A glutamate lies on a loop of the target, a DUF952 domain-containing protein from the Terrabacteria group, offering a negative charge beside a patch of proline and aromatic side chains. The starting design is a 65-residue minibinder that meets this surface with two helices and a C-terminal loop. All structures and outcomes here come from a computational model, and real binding may differ.

Target sequence: MSVATGPAADERVTYLHLVPEPVWRANQREEYFPEAFDREGFIHCTIGDAELIAAANRFYVEDPRSFLVLTLDPARITSPVTIEDPRSVFPHIFGPLNRDAVIGTRRMSRDAGGTFLSIEPAGPMEQ

Starting design: MAERERSPEEERELQELIERARAQMEANFRRFFPRPTEESERRYEAASEAMVAYLVRIFDEGEWP

Structure prediction before any mutation:
């Protein structure tokens, strides 16, 4: 029971998705579509906090909104997913995100200039 | 055209990329829709078309947008 070798305990990959807080809060439906979905046809994700922070700083520094980070369980995502970038860190979901795939919500912190600094816990409850 | 035609090796690499992605998508689709409906098949086909277009663009441009 204290043994470190359990597949469920230590090798789970989760996907991360960055979403403006007002967009997430406005969508209470079973299915979530990001703002760019009509144009792009997919949902951007990363594997690992560092990749998400880098993407946020590349694409979203000029967006003044508060951002949430959705933690996704890949085994629960019902839309098709591919990971084809050379580093295998940019999953793309080609359809809506079912909300029951979201297993956690965290927050991006930013400095006064809009630079994304870290992903912070949301707290002990749906946070 | 604006960029040069892919070499035979590049074309093979692109087709392998597409085939690998299709296999991932098909496995996902069968897992969640073992008895597909007309709507789930339509969504899957749209998703497949979007995926292929994305992969072709990323392959030709050389980096994720």
């Amino acid at each position: 029971m204290s043994v470190a070798t359990g597949p469920a305990a230590d090798e789970r990959v989760t996907y991360l998705h960055l979403v403006p807080e007002p967009v997430w809060r406005a969508n209470q439906r079973e299915e979530y579509f990001p703002e760019a979905f009509d144009r792009e046809g997919f949902i951007h994700c990363t594997i690992g906090d560092a990749e998400l922070i880098a993407a946020a700083n590349r694409f979203y520094v000029e967006d003044p909104r508060s951002f949430l980070v959705l933690t996704l369980d890949p085994a629960r995502i019902t839309s098709p997913v591919t990971i084809e970038d050379p580093r295998s860190v940019f999953p793309h979901i080609f359809g809506p995100l079912n909300r029951d795939a979201v297993i956690g919500t965290r927050r991006m912190s930013r400095d006064a200039g809009g630079t994304f600094l870290s992903i912070e816990p949301a707290g002990p409850m749906e946070q | 055209m604006a960029e040069r035609e892919r070499s035979p090796e590049e074309e093979r690499e692109l087709q392998e990329l597409i085939e690998r992605a299709r296999a991932q998508m098909e496995a996902n689709f069968r897992r969640f829709f073992p008895r597909p409906t007309e709507e789930s098949e339509r969504r899957y086909e749209a998703a497949s078309e979007a995926m292929v277009a994305y992969l072709v663009r990323i392959f030709d441009e050389g980096e994720w947008p």

That glutamate is the target's Glu84. At the start, the binder's first helix pairs with it through Arg20 and Gln24, then runs past the target's Thr82, Pro80 and Thr78. The second helix covers the target's Phe42, His92 and Phe94, and its Arg43 forms a salt bridge with the target's Glu31. Each step replaces binder residues in the incumbent, the best design up to that point.

The Asn28→His variant is predicted to bind the target more strongly than the starting design. Asn28, on the first helix, only grazes the target loop from Ile77 to Val81. Histidine hydrogen-bonds to the backbone of the target's Ile77, Thr78 and Ser79 and lies against Thr78, Ser79 and Pro80. A flat, polar ring plausibly suits a loop that offers both exposed backbone and nonpolar surface. The variant becomes the incumbent.

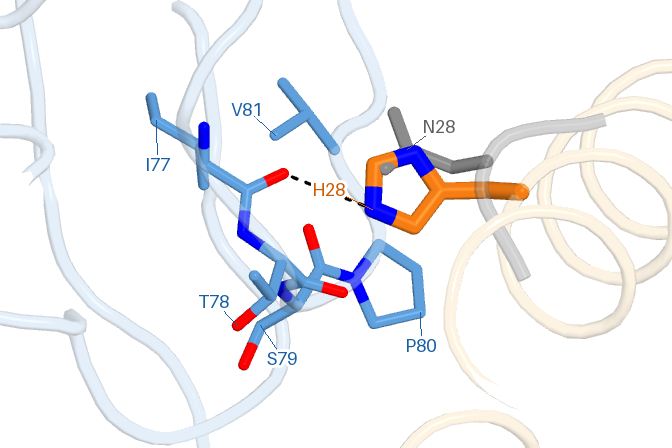
Asn28→His beside the target's Ile77 to Val81, with the old side chain gray, the new one orange and target residues blue. The close-ups each come from a single predicted structure, whose polar contacts are dashed; the text goes by what most predictions agree on, which may be fewer bonds.

Per the model, Arg20→Lys/Arg43→Ile/Tyr54→Leu probably impairs recognition of the target. Lys20 keeps the positive charge but hardly reaches the target's Glu84, and Ile43 gives up the salt bridge to Glu31. Leu54 still rests on the target's Phe42, His92 and Phe94, but has no hydroxyl to bond with His92. Any of these polar losses could contribute.

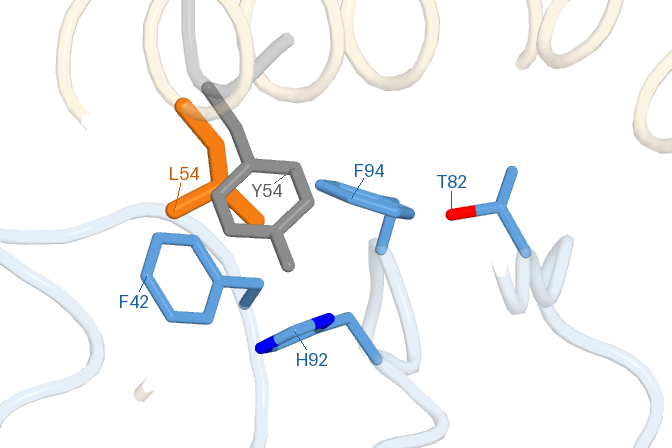
Tyr54→Leu among the target's Phe42, Thr82, His92 and Phe94.

Relative to the incumbent, Arg20→Met makes the predicted interaction weaker. Methionine is long and flexible like arginine, but uncharged, and the salt bridge to the target's Glu84 gives way to no lasting contact. Length alone seems insufficient at this first-helix position.

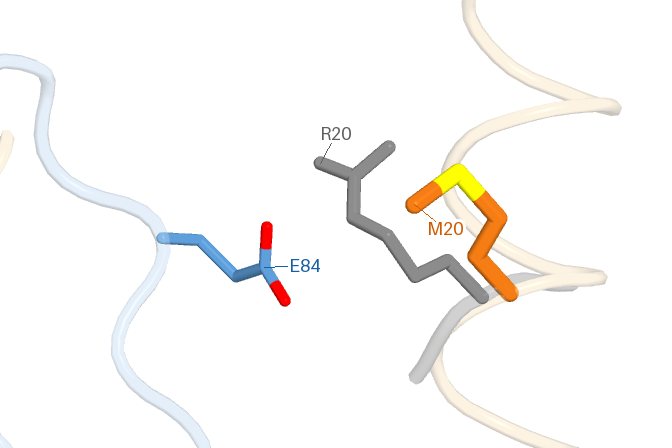
Arg20→Met near the target's Glu84.

The binder bearing Ala50→Leu is expected to stick to the target less well than the incumbent. Ala50, on the second helix, fits against the target's Gly41 and Phe94. Leucine keeps only Gly41, and the binder's Met25 also loses Phe94. The larger side chain may be holding the binder away from that ring.

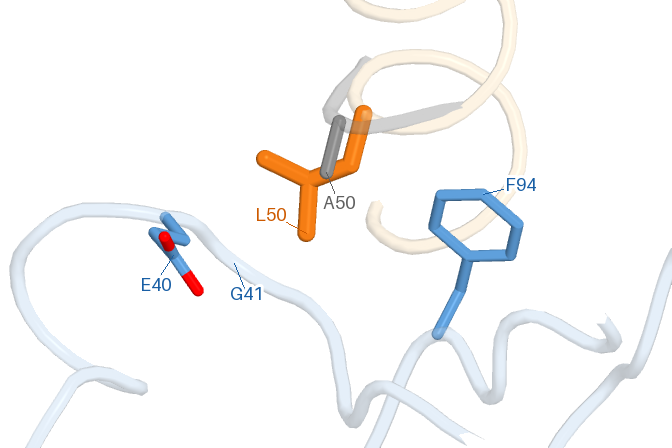
Ala50→Leu with the target's Glu40, Gly41 and Phe94.

In the model, the Ala21→His/Arg43→Trp/Tyr54→Asn variant may well bind far less tightly than the incumbent. It cannot be placed on the target with confidence, so its contacts are unknown. It puts a ring where the binder's Ala21 skims Thr82 and Glu84, removes the charge paired with the target's Glu31, and strips the aromatic side chain from the Phe42, His92 and Phe94 patch. These effects cannot be separated.

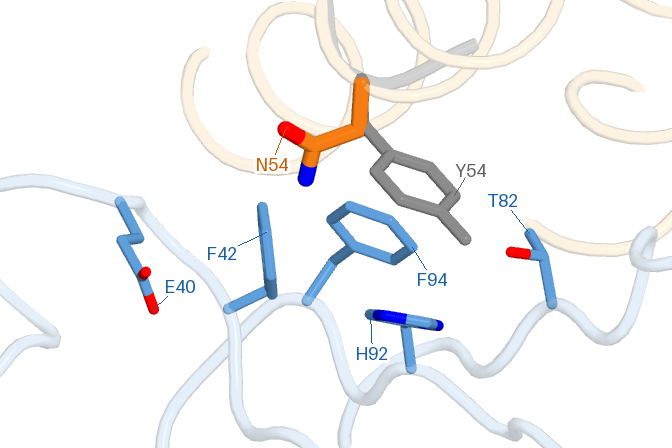
Tyr54→Asn, with the variant laid onto the earlier design's pose, near the target's Glu40, Phe42, Thr82, His92 and Phe94.

The computed effect of Glu63→Asp on binding, judged against the incumbent, is an improvement. Both acids, in the binder's C-terminal loop, form a salt bridge with the target's Arg58, so the contacts do not explain the gain. The shorter side chain might give up less freedom in making the same pair. Asp63 is carried forward.

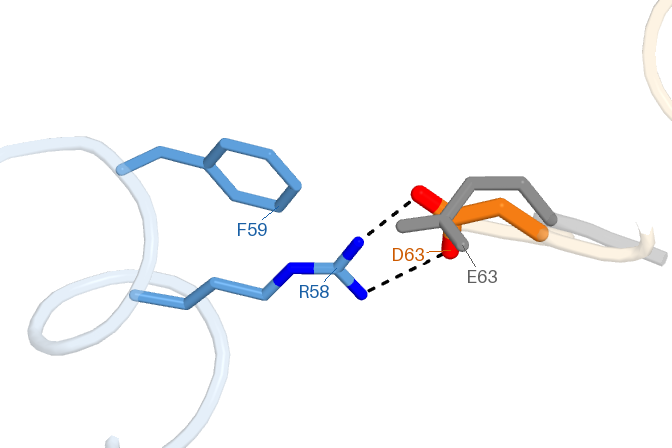
Glu63→Asp next to the target's Arg58 and Phe59.

The Phe32→Leu variant is predicted to bind less strongly than the incumbent. Phe32, on the first helix, leans on the target's Ile77 and Thr78, whereas leucine only brushes Thr78. The binder shifts, bringing its Phe29 onto the target's Pro80 but costing the Arg20 salt bridge and Leu17 contact with Glu84, as well as the His28 bond to Ile77. The larger ring may help hold the whole helix in register.

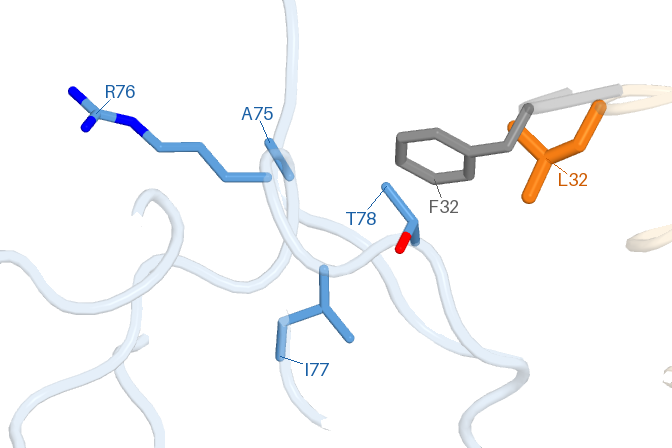
Phe32→Leu beside the target's Ala75, Arg76, Ile77 and Thr78.

According to the model, Ala21→Leu probably impairs recognition severely. Alanine sits against the target's Glu84, and leucine adds contact with Thr82. However, the binder's Leu17 and Arg20 both let go of Glu84, and even the salt bridge from Asp63 to the target's Arg58 disappears. The likely reading is that this space is too tight for leucine.

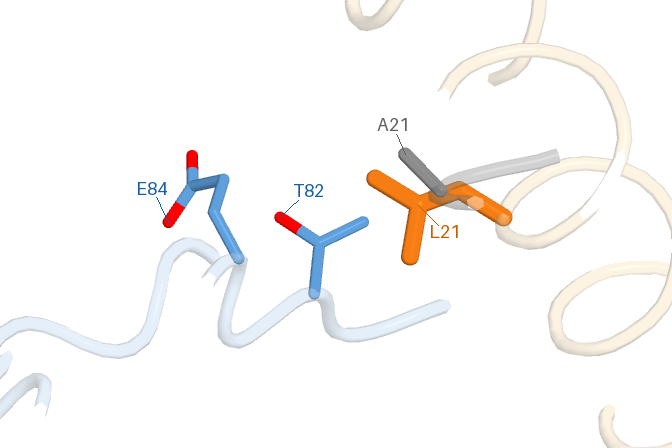
Ala21→Leu against the target's Thr82 and Glu84.

Met25→Ile makes the modelled interaction stronger than the incumbent's. Met25, on the first helix, touches the target's Pro80 and Phe94, while isoleucine keeps only Pro80. The binder's Phe29 joins it on that proline, and His28 loses its bond to the target's Ile77. A compact, branched side chain may seat the helix better around Pro80, though the contacts show losses as well as a gain. Ile25 stays.

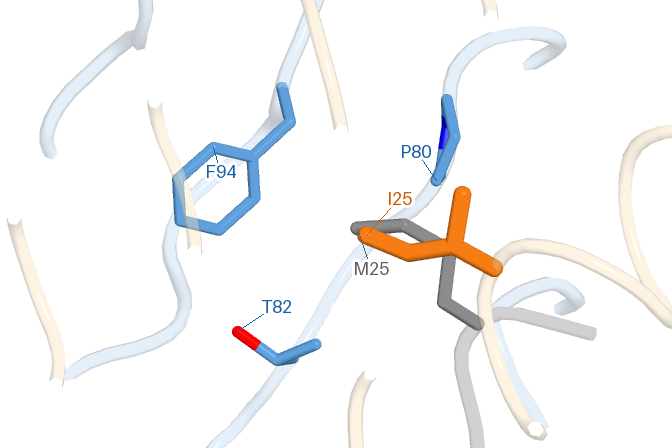
Ile25 in place of Met25, with the target's Pro80, Thr82 and Phe94.

The binder bearing Ala21→Ser is predicted to hold the target less well than the incumbent. Alanine now makes only glancing contact with the target's Glu84, and serine adds a hydrogen bond to it. The new bond does not explain the decline, although serine's lower helix propensity or the cost of shedding water could offset it.

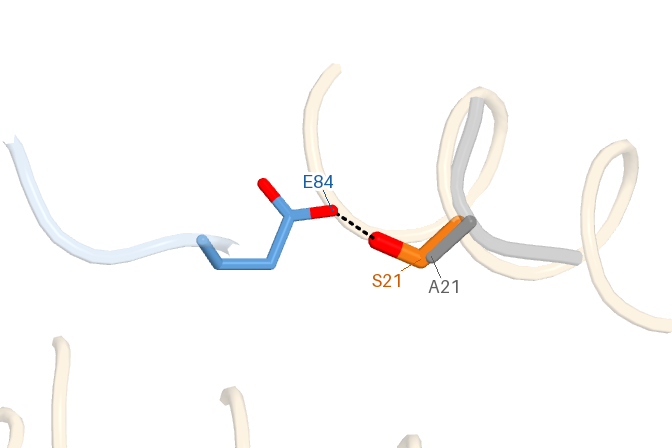
Ala21→Ser at the target's Glu84.

Taken alone, Arg20→Tyr may well give much looser binding than the incumbent's, by the model's estimate. The salt bridge to the target's Glu84 is lost and the ring finds no steady partner. As with methionine, a neutral side chain apparently cannot stand in for the charge.

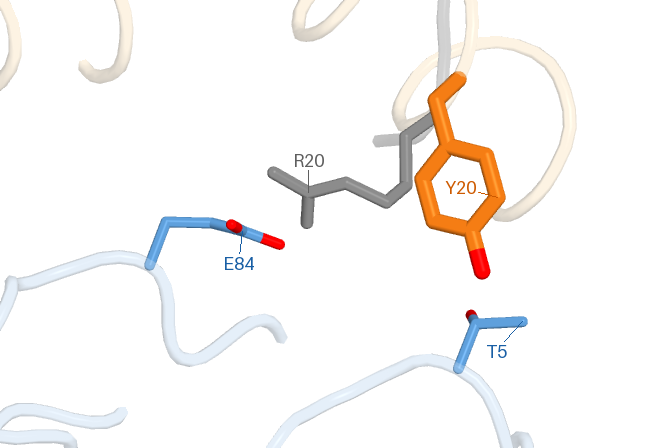
Arg20→Tyr with the target's Thr5 and Glu84.

The effect of Gln24→Met on predicted binding is a reduction from the incumbent. Gln24, on the first helix, lightly touches the target's Thr82, Glu84 and first residues. Methionine lies on the target's Pro80 instead, with the binder in a different pose. A long nonpolar side chain here may favor another, poorer placement.

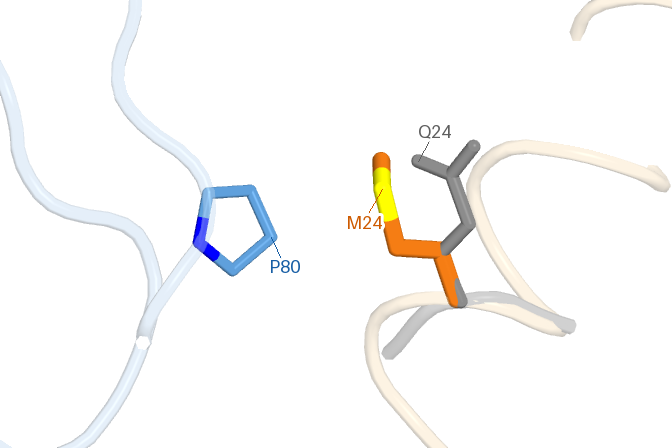
Gln24→Met near the target's Pro80, with the old binder laid onto the new pose.

The Arg31→Tyr/Phe32→Val/Ile58→Leu variant binds less strongly than the incumbent in the prediction. Position 31 has no stable target contact either way, and Val32 scarcely reaches the target's Thr78, on which phenylalanine rested. Leu58, on the second helix, settles against the target's Glu84, while the binder's Trp64 leaves it and Tyr54 loses its bond to His92. Shrinking position 32 echoes the earlier leucine result, but is not isolated here.

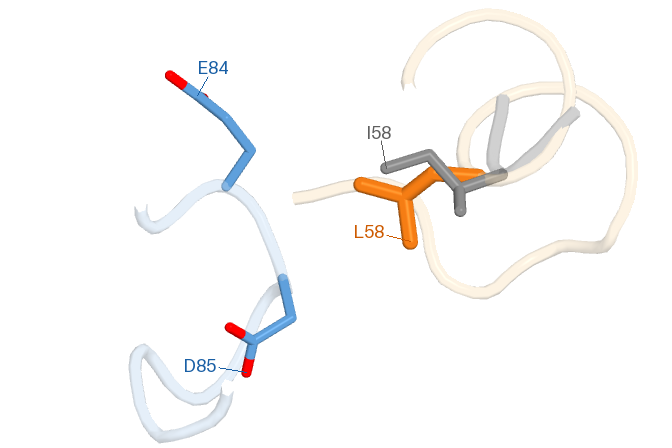
Ile58→Leu beside the target's Glu84 and Asp85.

Per the model, Trp64→Lys probably does great harm to recognition. Trp64, in the C-terminal loop, spreads over the target's Glu84, Asp85, Pro86 and Phe90. Lysine only skirts Pro86, despite the acids nearby. The binder's Asp63 also loses the target's Arg58, and Pro65 loses Phe90, suggesting that the broad indole ring anchors the whole loop.

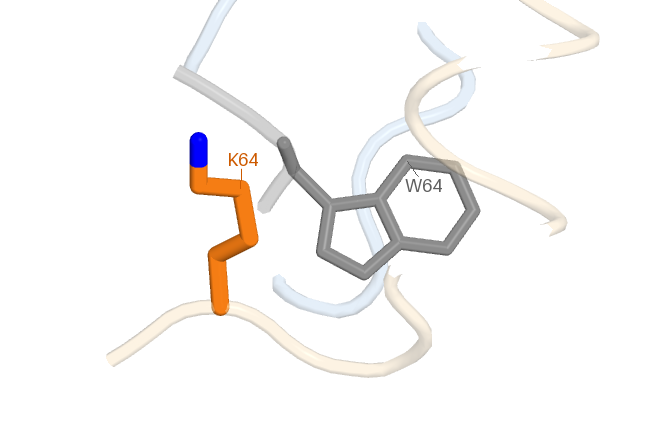
Trp64→Lys, with the old binder laid onto the new pose and no target residue close enough to be drawn.

Relative to the incumbent, Arg57→Met/Ile58→Tyr/Asp63→Ala makes the computed interaction much weaker. Position 57 loses a faint contact with the target's Phe42, and Tyr58 engages Glu84 no better than isoleucine does. Ala63 cannot pair with the target's Arg58, and the binder's Tyr54 drops its bond to His92. The missing salt bridge is a natural suspect, though the other replacements may share the cost.

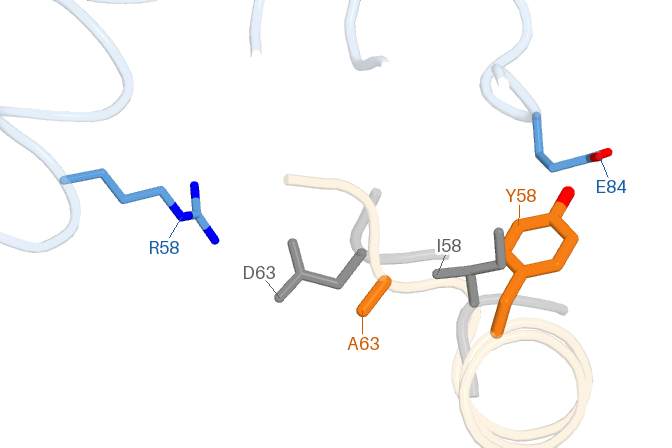
Ile58→Tyr and Asp63→Ala with the target's Arg58 and Glu84.

The binder bearing Arg31→Tyr/Arg43→Phe/Arg57→His is expected to stick far worse than the incumbent. Neither Tyr31 nor His57 holds on to the target. Phe43 trades the salt bridge with the target's Glu31 for packing on Ser79 and Pro80. That may be a poor exchange, but the combined loss of positive charge could also matter.

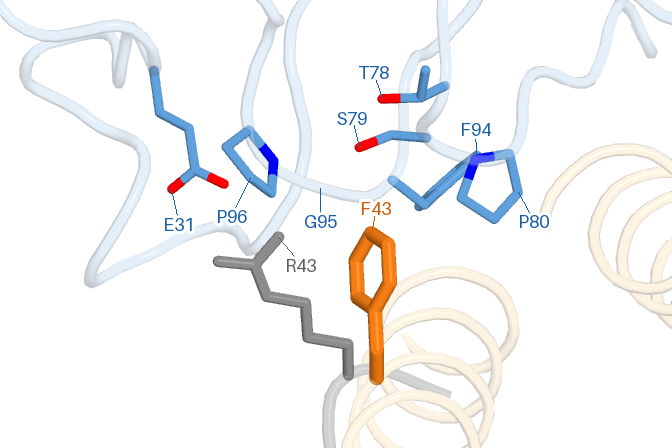
Arg43→Phe among the target's Glu31, Thr78, Ser79, Pro80, Phe94, Gly95 and Pro96.

On its own, the Pro65→Ile variant may well match the incumbent in predicted affinity. Pro65, the binder's last residue, hydrogen-bonds through its backbone to the target's His44 and His92 and touches Phe90. Isoleucine loses those bonds but adds the target's Ala55 and Phe59 to its packing. The changes seem to cancel, and the incumbent stands.

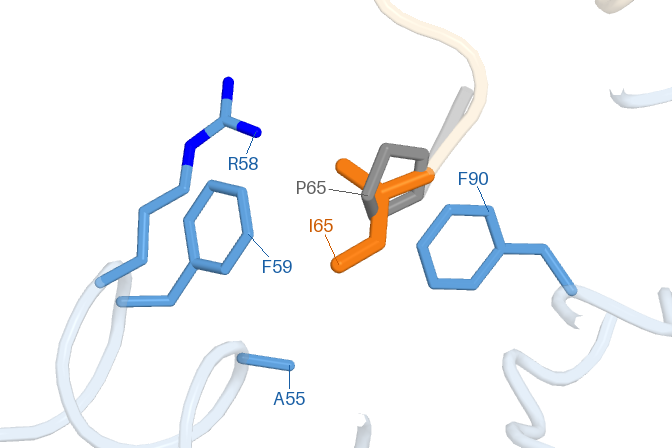
Pro65→Ile with the target's Ala55, Arg58, Phe59 and Phe90.

For Ala21→Ser/Gln24→Thr/Pro65→Tyr, the modelled effect on binding is an improvement over the incumbent. Ser21 hydrogen-bonds to the target's Glu84, and Thr24 packs on Thr82. Tyr65 keeps the backbone bonds to the target's His44 and His92, nestles among His44, Thr46, Ala55, Phe59, Tyr60 and Phe90, and hydrogen-bonds to Tyr60. Its ring and hydroxyl look well matched to this aromatic, partly polar pocket. Since Ser21 alone was unfavorable, the gain probably involves Thr24, Tyr65 or the combination. All three are carried forward.

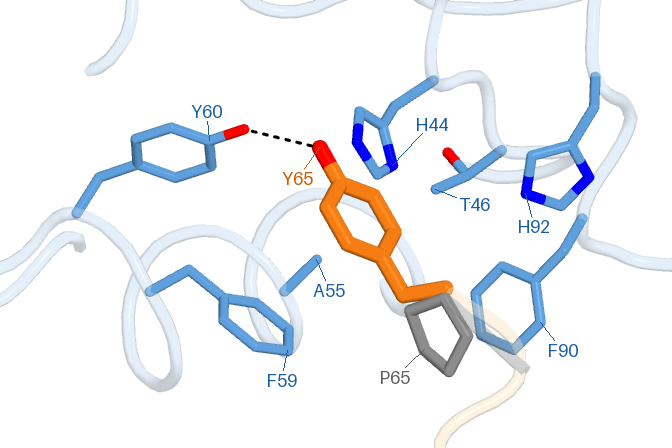
Pro65→Tyr among the target's His44, Thr46, Ala55, Phe59, Tyr60, Phe90 and His92.

The Arg20→Leu/Ser21→Glu/Ala47→Arg variant is predicted to bind far less strongly than the incumbent. Leu20 abandons the target's Glu84, while Glu21 replaces a hydrogen bond to it with a nearby like charge. Arg47 extends beyond alanine's contact with the target's Phe94 to Pro80 and Gly95 and bonds to the Phe94 backbone, but the binder's Arg43 loses Glu31. Repulsion and broken salt bridges plausibly outweigh the added contacts.

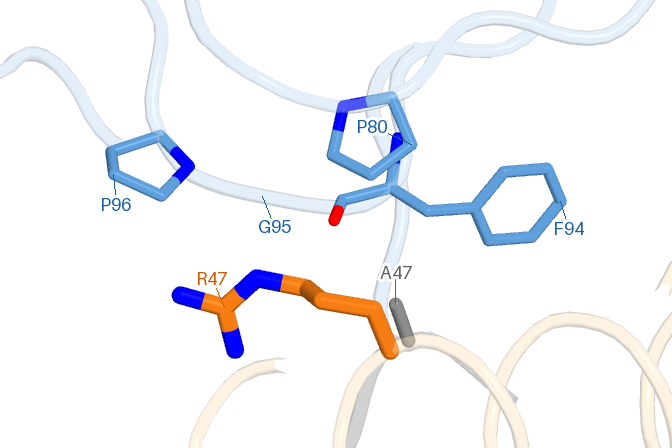
Ala47→Arg with the target's Pro80, Phe94, Gly95 and Pro96.

The best design overall carries Ala21→Ser/Gln24→Thr/Met25→Ile/Asn28→His/Glu63→Asp/Pro65→Tyr. It is predicted to bind far better than the starting design, and its interface is modelled with confidence.

Final design: MAERERSPEEERELQELIERSRATIEAHFRRFFPRPTEESERRYEAASEAMVAYLVRIFDEGDWY

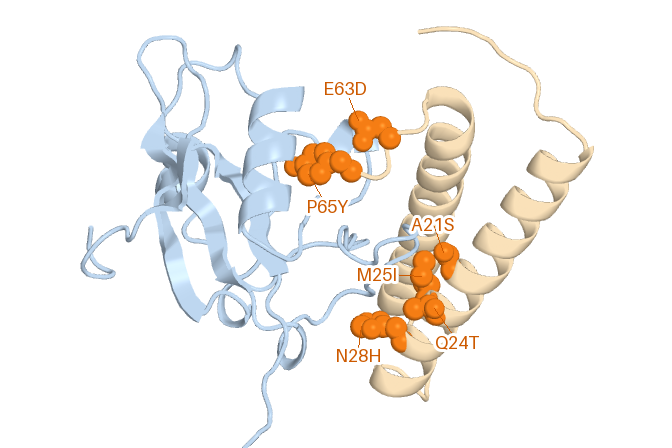
The whole final complex, with the target pale blue, the binder pale orange and side chains that differ from the start as orange spheres.

The predictions favor a binder that answers the target's charges: arginine at position 20 for Glu84, aspartate at 63 for Arg58 and, on evidence from combined replacements only, arginine at 43 for Glu31. Along the target loop around Pro80, they favor histidine at binder position 28 to bond with the backbone, isoleucine at 25 with Phe29 on the proline, and phenylalanine kept at 32. Over the target's Phe94, the best design uses Ala47, Ala50, Met51 and Tyr54, the last also covering Phe42 and His92. In the C-terminal loop, the predictions favor tryptophan at 64 across the target's Pro86 and Phe90, and tyrosine at 65 in the pocket by Phe59 and Tyr60, the latter tested only together with Ser21 and Thr24.

They argue against bulk at binder positions 21 and 50, a neutral residue at 20, methionine at 24, a smaller side chain at 32 and lysine at 64, and probably against an acid facing the target's Glu84. An added contact, whether nonpolar or a hydrogen bond, does not by itself improve predicted binding, least of all when it comes at the expense of a salt bridge.